The starting design was an antibody Fv, modelled against a helical surface of an archaeal DUF4398 domain-containing protein.

Target sequence: MADEKGGKQMAAFLIKKGDYLSGLAVTHAQSAEHEKAKKLYLQAASWYKKAGAEEKKKGAISLAREQASLEQEADK

Starting design: VH: EVQLEQSGAELMKPGASVKISCKATGYTFTKYLMEWIKQRPGHSLEWIGEIRPARGSAYYNEKVKGKVTFTADASSNTAYMQLSSLTSEDSAVYYCARRGYSDSYWGQGTTLTVSS VL: DIELTQSPATLSVTPGDSVSLSCRASQSFVPQFHWYQQKSHESPRLLIKYDKHRESGIPSRFSGSGSGTDFTLSINSVETEDFGVYFCQQINALPRTFGGGTKLDIK

The two are predicted to dock like this:
């Protein structure tokens, strides 16, 4: 039994959760709050993974890694 | 003061390989991703991929898998892109770029011409 | 891949005109969306980062707006130095993708 409409609605909902967290991460990144931004991007990646949104998941992980690097720079 | 200086123009024959360099100065090379972008004449920008210089790990656009290899040499602060099995479709200007949240820096571009 | 569709492909204007350049995404985005300007024989230059934040040194006549899948770059009172090609880019997903560009031409 495949419920394509239910599956698409669930995936869209999960993507929206990830998008919300990514938006918060951007706000923190712009305020140089890099550890918070990193954590939020990783949480967004988790939601994207649940959605099967592989491209968005990989994008969020890459952005989290950038924040980790910037956090080390900011400590100086 | 951040600069990305790319190697000079290349004229190559089909089937050859070429390696384009991008030397970074003015920042900590290993802290930032380096991106590579292709632009054929009269066409839009095409994202080729990115490399994390600290680890040498790369992500390639699926469209260029098997064509392109990224490397990075932290001792010389230089990123490299190698293109193999060149065809006329590879004729383009190639850019390296460092993306940041507060800034963005691009190399001057390297023109590659592949002709018989 | 997330597709970005820019329109119009070409926009011919007289200096002093105000214009809007459109970029439409195949999927909804949060503000991880950039605008670039490329003049003839030059590397692209970042104008607007994260859909609304002007890069340092960019004139205030440039502004970004939009949400969801529809994004706009506005140029209030175009100057002669503004002619060139404008690209949008998403950095939310891998692979990153650019739009096809809008050429801003002098009439």
């Amino acid at each position: 039994m495949a419920d394509e409409k239910g599956g698409k609605q669930m995936a869209a909902f999960l993507i929206k959760k990830g998008d919300y967290l990514s938006g918060l991460a951007v706000t923190h990144a712009q305020s140089a709050e890099h550890e918070k931004a990193k954590k939020l991007y990783l949480q967004a990646a988790s939601w994207y993974k649940k959605a099967g949104a592989e491209e968005k998941k990989k994008g969020a992980i890459s952005l989290a890694r950038e924040q980790a690097s910037l956090e080390q720079e900011a400590d100086k | 003061e951040v600069q990305l200086e790319q190697s000079g123009a290349e004229l190559m024959k089909p089937g050859a390989s070429v390696k384009i360099s991008c030397k970074a100065t003015g920042y900590t090379f290993t802290k930032y991703l380096m991106e590579w972008i292709k632009q054929r004449p009269g066409h839009s920008l095409e994202w080729i991929g990115e490399i994390r210089p600290a680890r040498g790990s790369a992500y390639y656009n699926e469209k260029v898998k098997g064509k392109v290899t990224f490397t990075a040499d932290a001792s010389s602060n230089t990123a490299y892109m190698q293109l193999s099995s060149l065809t006329s479709e590879d004729s383009a200007v190639y850019y390296c770029a460092r993306r940041g949240y507060s800034d963005s820096y691009w190399g001057q571009g390297t023109t590659l011409t592949v002709s018989s | 891949d997330i597709e970005l569709t820019q329109s119009p492909a070409t926009l011919s204007v007289t200096p002093g005109d105000s214009v809007s350049l459109s970029c439409r995404a195949s999927q909804s985005f949060v503000p991880q969306f950039h605008w670039y300007q490329q003049k003839s024989h030059e590397s692209p230059r970042l104008l607007i980062k994260y859909d609304k934040h002007r890069e340092s040194g960019i004139p205030s006549r440039f502004s970004g707006s939009g949400s969801g899948t529809d994004f706009t770059l506005s140029i209030n009172s175009v100057e002669t130095e503004d002619f060139g090609v404008y690209f949008c880019q998403q950095i939310n997903a891998l692979p990153r993708t650019f739009g096809g560009g809008t050429k801003l031409d002098i009439k």

Residues are numbered sequentially along each chain, without an antibody numbering scheme. Heavy-chain R99 formed a salt bridge with target E66, while heavy-chain Y101 lay against target A29, Q67 and L70. The light-chain loops CDR-L1 and CDR-L2 covered the helix carrying target V26 and Q30, and CDR-L3 ran along target E55 to S62. All structures and outcomes here came from comparing predicted interfaces, and none was measured.

## Variant 1: heavy-chain 99

The swap R99→I replaced the heavy-chain arginine that paired with target E66. Our model suggested that it severely hindered recognition of the target, so the starting design remained the parent, the design on which further swaps were made. The variant could not be placed reliably, plausibly because isoleucine offered the glutamate neither charge nor hydrogen bonds.

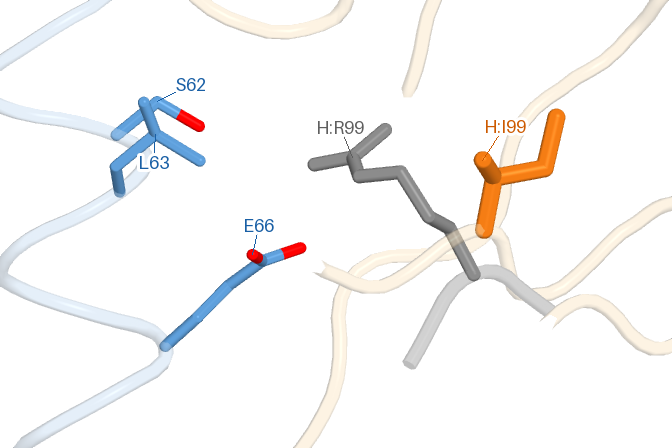
Heavy-chain R99→I is laid onto the parent's pose near target S62, L63 and E66, with the old side chain gray, the new one orange and target residues blue. Each close-up shows one of several predicted models, with close polar atoms joined by dashes; some don't hold up in repeat predictions, and the text doesn't count them.

## Variant 2: heavy-chain 32 and 99, light-chain 94

This variant combined heavy-chain Y32→D + heavy-chain R99→I + light-chain L94→V. The tyrosine had touched target L70 and the arginine target E66. The leucine had rested on target K58 and G59, its backbone hydrogen-bonded to that of target E55. With these swaps, affinity was expected to decrease, and the parent was kept. Again no dependable pose emerged. The missing salt bridge was a likely contributor, though the effects could not be separated.

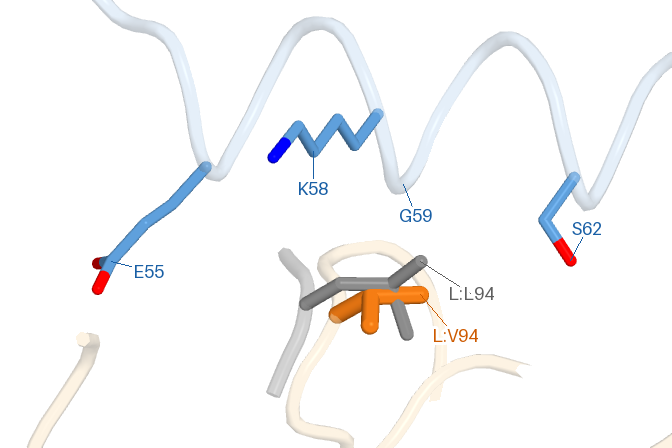
Light-chain L94→V is laid onto the parent's pose beside target E55, K58, G59 and S62.

## Variant 3: heavy-chain 100, light-chain 32 and 92

Consider heavy-chain G100→T + light-chain Q32→H + light-chain N92→Y. The glycine had lacked a consistent contact, the glutamine had touched target V26 and hydrogen-bonded to target Y41, and the asparagine had only grazed target D19, Y48, K56, G59 and A60. Relative to the parent, predicted affinity was greatly raised, and all three swaps were carried forward.

The threonine now met target L70. The histidine kept the hydrogen bond while nestling against target S22, V26 and Y41. The tyrosine hydrogen-bonded to target D19 and lay against it and target Y48 and K56. Among other shifts, heavy-chain Y32 left target L70 for S69 and E73, and heavy-chain Y101 lost a hydrogen bond to target Y41. The new side chains probably filled underused space, but no single swap could take the credit.

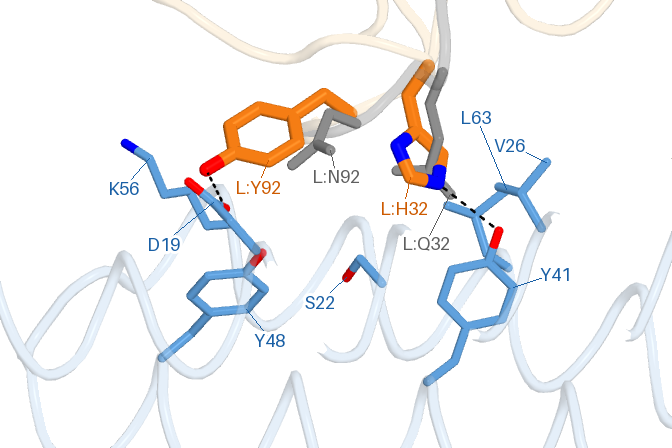
Light-chain N92→Y + Q32→H are shown among target D19, S22, V26, Y41, Y48, K56 and L63.

## Variant 4: light-chain 94

Light-chain L94→K replaced a leucine that leaned on target K58 and shared a backbone hydrogen bond with target E55. The swap seemed to leave modelled affinity far lower, and it was dropped. The prediction settled on no trustworthy arrangement. A positive charge beside target K58 may have been repelled, with the leucine's nonpolar contact lost as well.

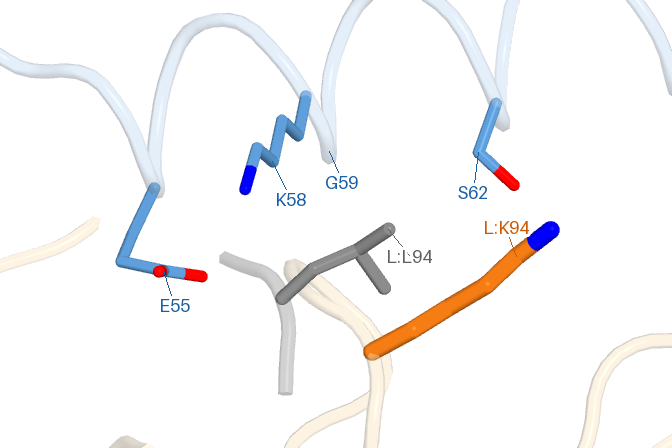
Light-chain L94→K is shown with target E55, K58, G59 and S62.

## Variant 5: heavy-chain 32, light-chain 92 and 96

Next came heavy-chain Y32→S + light-chain Y92→F + light-chain R96→K. The old residues had hydrogen-bonded to target E73, D19 and S62, respectively. Frankly, this variant looked like a step backward in the prediction, and the parent stayed.

The serine found a hydrogen bond to target S69. The phenylalanine, lacking a hydroxyl, lost target D19 and Y48 and kept only K56, while the shorter lysine scarcely reached target S62. Losing the original hydrogen bonds probably mattered, though each swap's share was unknown.

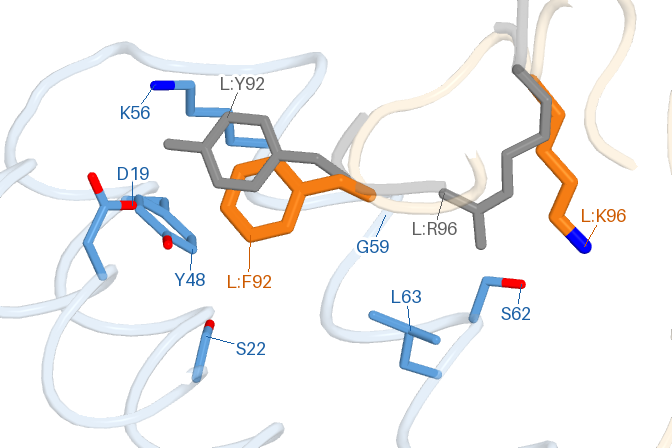
Light-chain Y92→F + R96→K are shown with target D19, S22, Y48, K56, G59, S62 and L63.

## Variant 6: heavy-chain 32

Heavy-chain Y32→L changed only the tyrosine that touched target S69 and hydrogen-bonded to target E73. With it in place, the binder was predicted to underperform the parent by a wide margin, and it was set aside. Leucine still touched target S69 but could not bond to E73. This polar patch may favor a hydroxyl, which would also fit the milder loss in the serine-containing variant 5.

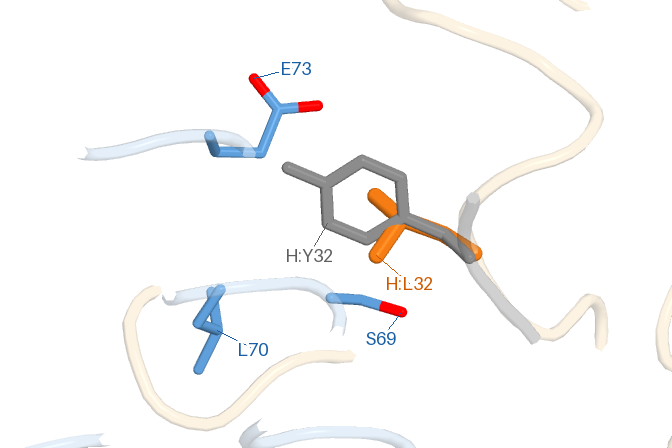
Heavy-chain Y32→L is shown beside target S69, L70 and E73.

## Variant 7: light-chain 53

Light-chain H53→I replaced a CDR-L2 histidine that lay against target Q30 and hydrogen-bonded to it. Our model suggested that the swap enhanced recognition, and this variant became the parent. Isoleucine kept the contact without the hydrogen bond. Perhaps covering the glutamine's methylene groups was worth more than a bond that water could also supply, but the contacts alone did not explain the gain.

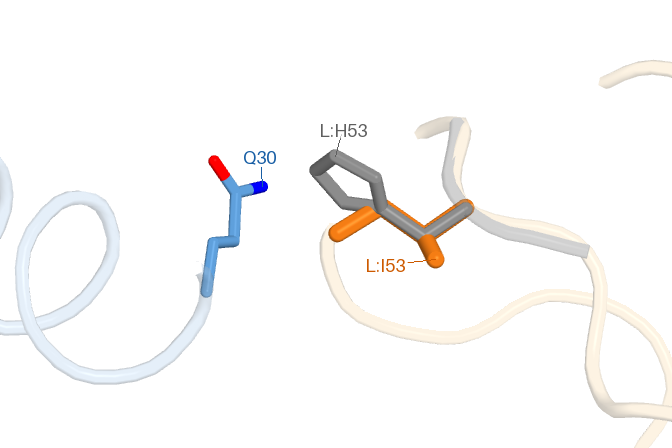
Light-chain H53→I is shown against target Q30.

## Variant 8: heavy-chain 52

Heavy-chain R52→F removed a CDR-H2 arginine that sat against target R65 despite their shared positive charge. After this swap, affinity was expected to stay about where it was, so the parent was retained. Phenylalanine also rested on target R65, and heavy-chain L33 joined it there. Any relief of charge repulsion apparently brought little net benefit.

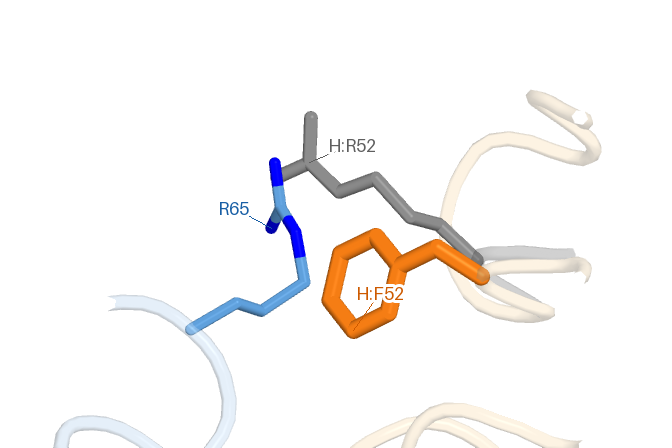
Heavy-chain R52→F is shown beside target R65.

## Variant 9: light-chain 32

Take light-chain H32→N, at the histidine that fitted against target S22, V26 and Y41 and hydrogen-bonded to the last of these. Computed affinity fell far below the parent's, and the histidine stayed. No reliable pose was found. Asparagine can form hydrogen bonds, but it probably lacked the reach of either histidine or the original glutamine.

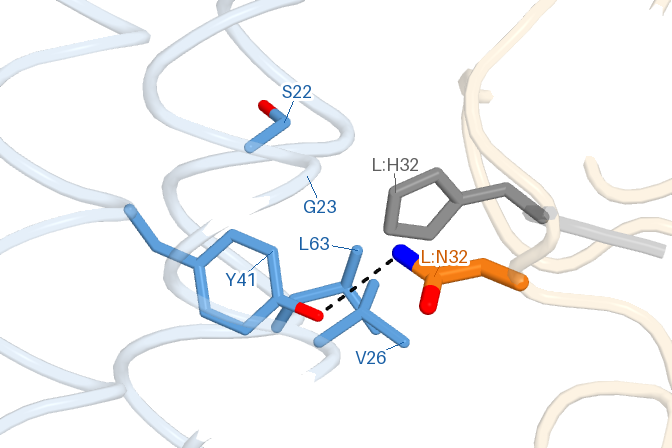
Light-chain H32→N is shown with target S22, G23, V26, Y41 and L63.

## Variant 10: heavy-chain 100 and 102, light-chain 91

The swaps were heavy-chain T100→S + heavy-chain S102→P + light-chain I91→L. Both heavy-chain residues had rested on target L70, and the isoleucine had brushed target L63. Together they appeared to leave predicted affinity much lower, and none was kept.

The new serine only skimmed target E66 and L70, the proline made no lasting contact, and the leucine remained marginal. Heavy-chain Y101 moved from target A29 and Q30 to H34 and L70. Removing a methyl group and constraining the backbone with proline may have reshaped CDR-H3, although the cause was not isolated.

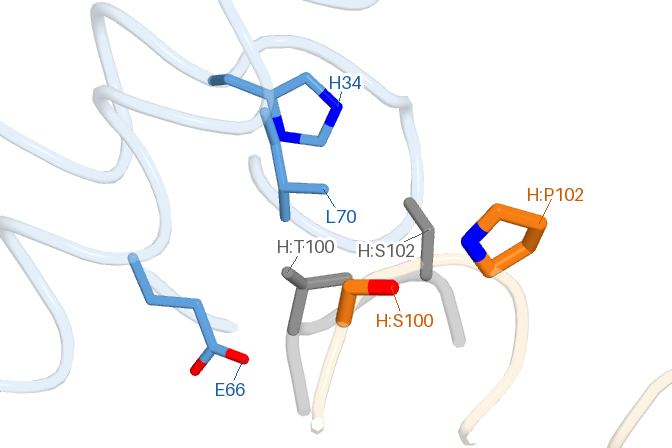
Heavy-chain T100→S + S102→P are shown near target H34, E66 and L70.

## Variant 11: heavy-chain 102

Heavy-chain S102→M lengthened a small residue that touched target L70. In the model, this honestly looked like a large step backward, and the serine was retained. Methionine lost that contact and only grazed target Q30. The position may have had too little room for a long side chain.

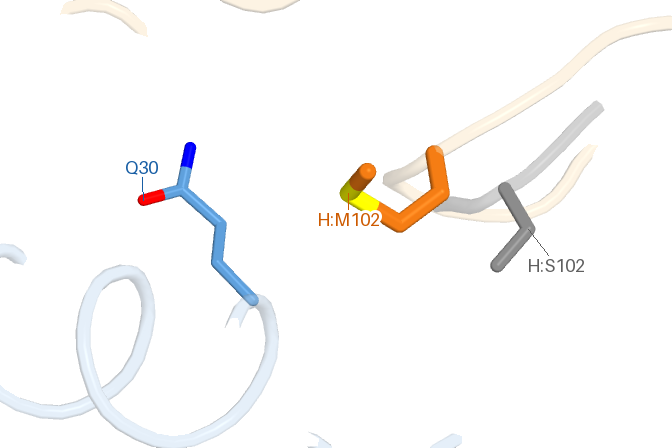
Heavy-chain S102→M is shown near target Q30, with the parent laid onto the variant's pose.

## Variant 12: heavy-chain 101

Heavy-chain Y101→H altered the ring lying against target A29 and Q30. With histidine in place, the binder fell well short of the parent in the prediction and was discarded. The new ring touched target A29 and L70 but not Q30, and heavy-chain T100 lost its own contact with target L70. A smaller, more polar ring probably seated the loop less well between the helices.

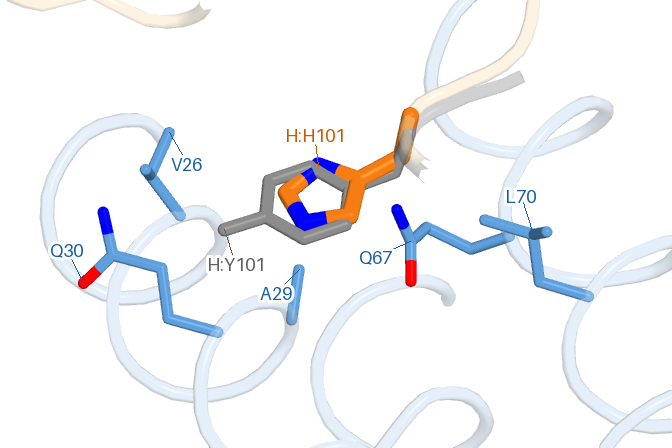
Heavy-chain Y101→H is shown among target V26, A29, Q30, Q67 and L70.

## Variant 13: heavy-chain 99

Heavy-chain R99→S put a small polar residue in place of target E66's salt-bridge partner. The model suggested that this sharply hindered recognition, so the arginine stayed. Serine made no consistent contact, and heavy-chain T100 and S102 both came away from target L70. A new hydrogen bond from the heavy-chain Y101 backbone to target E66 did not make up the difference. Since isoleucine had also fared poorly here, arginine's charge and length were the likely requirements.

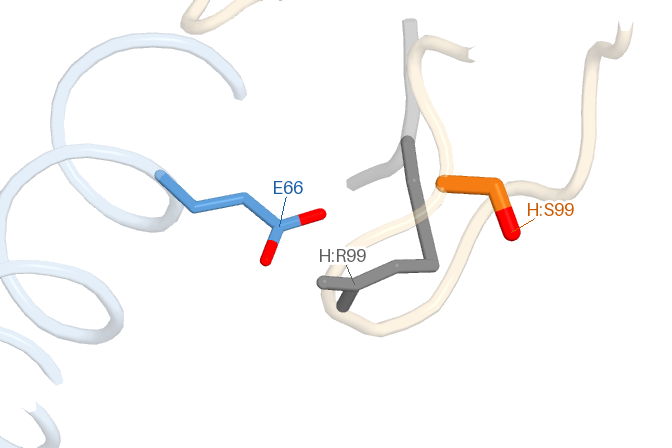
Heavy-chain R99→S is shown with target E66.

## Variant 14: light-chain 94

Light-chain L94→I moved the branch point of the side chain touching target K58, at the position whose backbone bonded to target E55. Given this swap, affinity was expected to increase, and the variant became the parent.

Isoleucine preserved both interactions and added contact with target G59. Nearby, light-chain R96 gained a hydrogen bond to the target G59 backbone, and light-chain A93 met target K56. Glycine leaves a helix surface open to close approach, and isoleucine's shape probably suited that surface better.

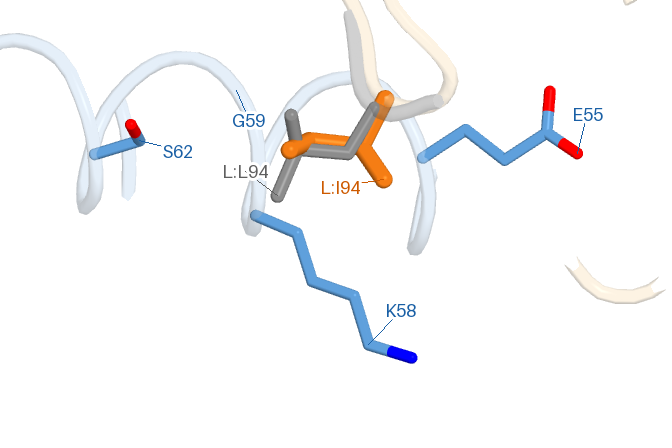
Light-chain L94→I is shown with target E55, K58, G59 and S62.

## Variant 15: heavy-chain 33, 99 and 101

Consider heavy-chain L33→W + R99→I + Y101→F. The leucine had touched target R65, and the arginine had paired with target E66. The tyrosine had lain on target A29 and Q30, its backbone bonded to target E66. Relative to the parent, predicted affinity was greatly lowered, and the swaps were dropped. The complex could not be modelled with confidence. Losing the arginine might have been enough, so little could be concluded about the other swaps.

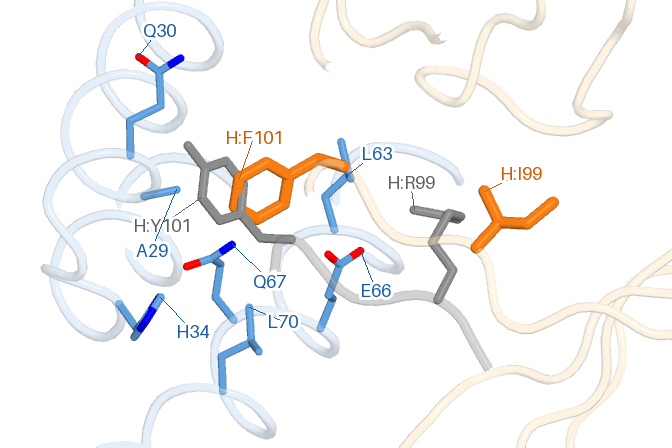
Heavy-chain Y101→F + R99→I are shown with target A29, Q30, H34, L63, E66, Q67 and L70.

## What the predictions favored

The best design was variant 14, which carried heavy-chain G100→T and light-chain Q32→H + H53→I + N92→Y + L94→I. Its interface was modelled confidently, and it was predicted to bind far better than the start.

Final design: VH: EVQLEQSGAELMKPGASVKISCKATGYTFTKYLMEWIKQRPGHSLEWIGEIRPARGSAYYNEKVKGKVTFTADASSNTAYMQLSSLTSEDSAVYYCARRTYSDSYWGQGTTLTVSS VL: DIELTQSPATLSVTPGDSVSLSCRASQSFVPHFHWYQQKSHESPRLLIKYDKIRESGIPSRFSGSGSGTDFTLSINSVETEDFGVYFCQQIYAIPRTFGGGTKLDIK

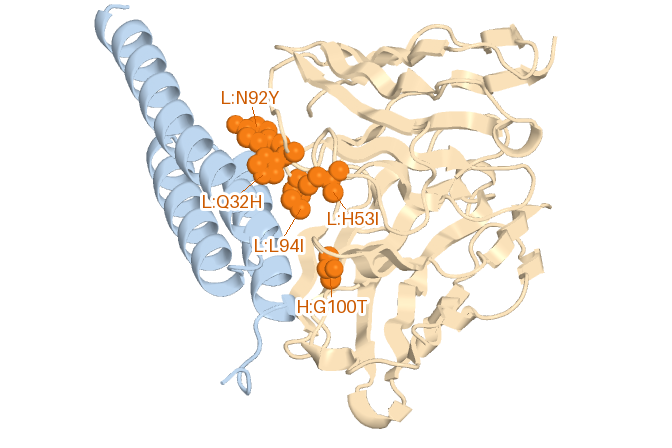
The final complex is shown with the target pale blue, the binder pale orange and the side chains that differ from the start as orange spheres.

In the heavy chain, the predictions favored arginine at 99 to pair with target E66, and tyrosine at 101 to cover target A29 and Q30. Compact residues flanked that tyrosine, with threonine at 100 and serine at 102 meeting target L70. Heavy-chain 32 preferred tyrosine near target S69, although its bond to target E73 was absent from the final model. Heavy-chain 52 accepted either arginine or phenylalanine.

In the light chain, they favored rings that also hydrogen-bond: histidine at 32 for target Y41 and, on the evidence of combined swaps only, tyrosine at 92 for target D19. Isoleucine suited light-chain 53 against target Q30 and light-chain 94 against target K58 and G59. Light-chain R96 appeared worth keeping for its reach to target G59 and S62, though it was never changed alone.

The predictions argued against removing the partner of target E66, placing lysine beside target K58, shrinking the rings at light-chain 32 or heavy-chain 101, and putting a long side chain at heavy-chain 102.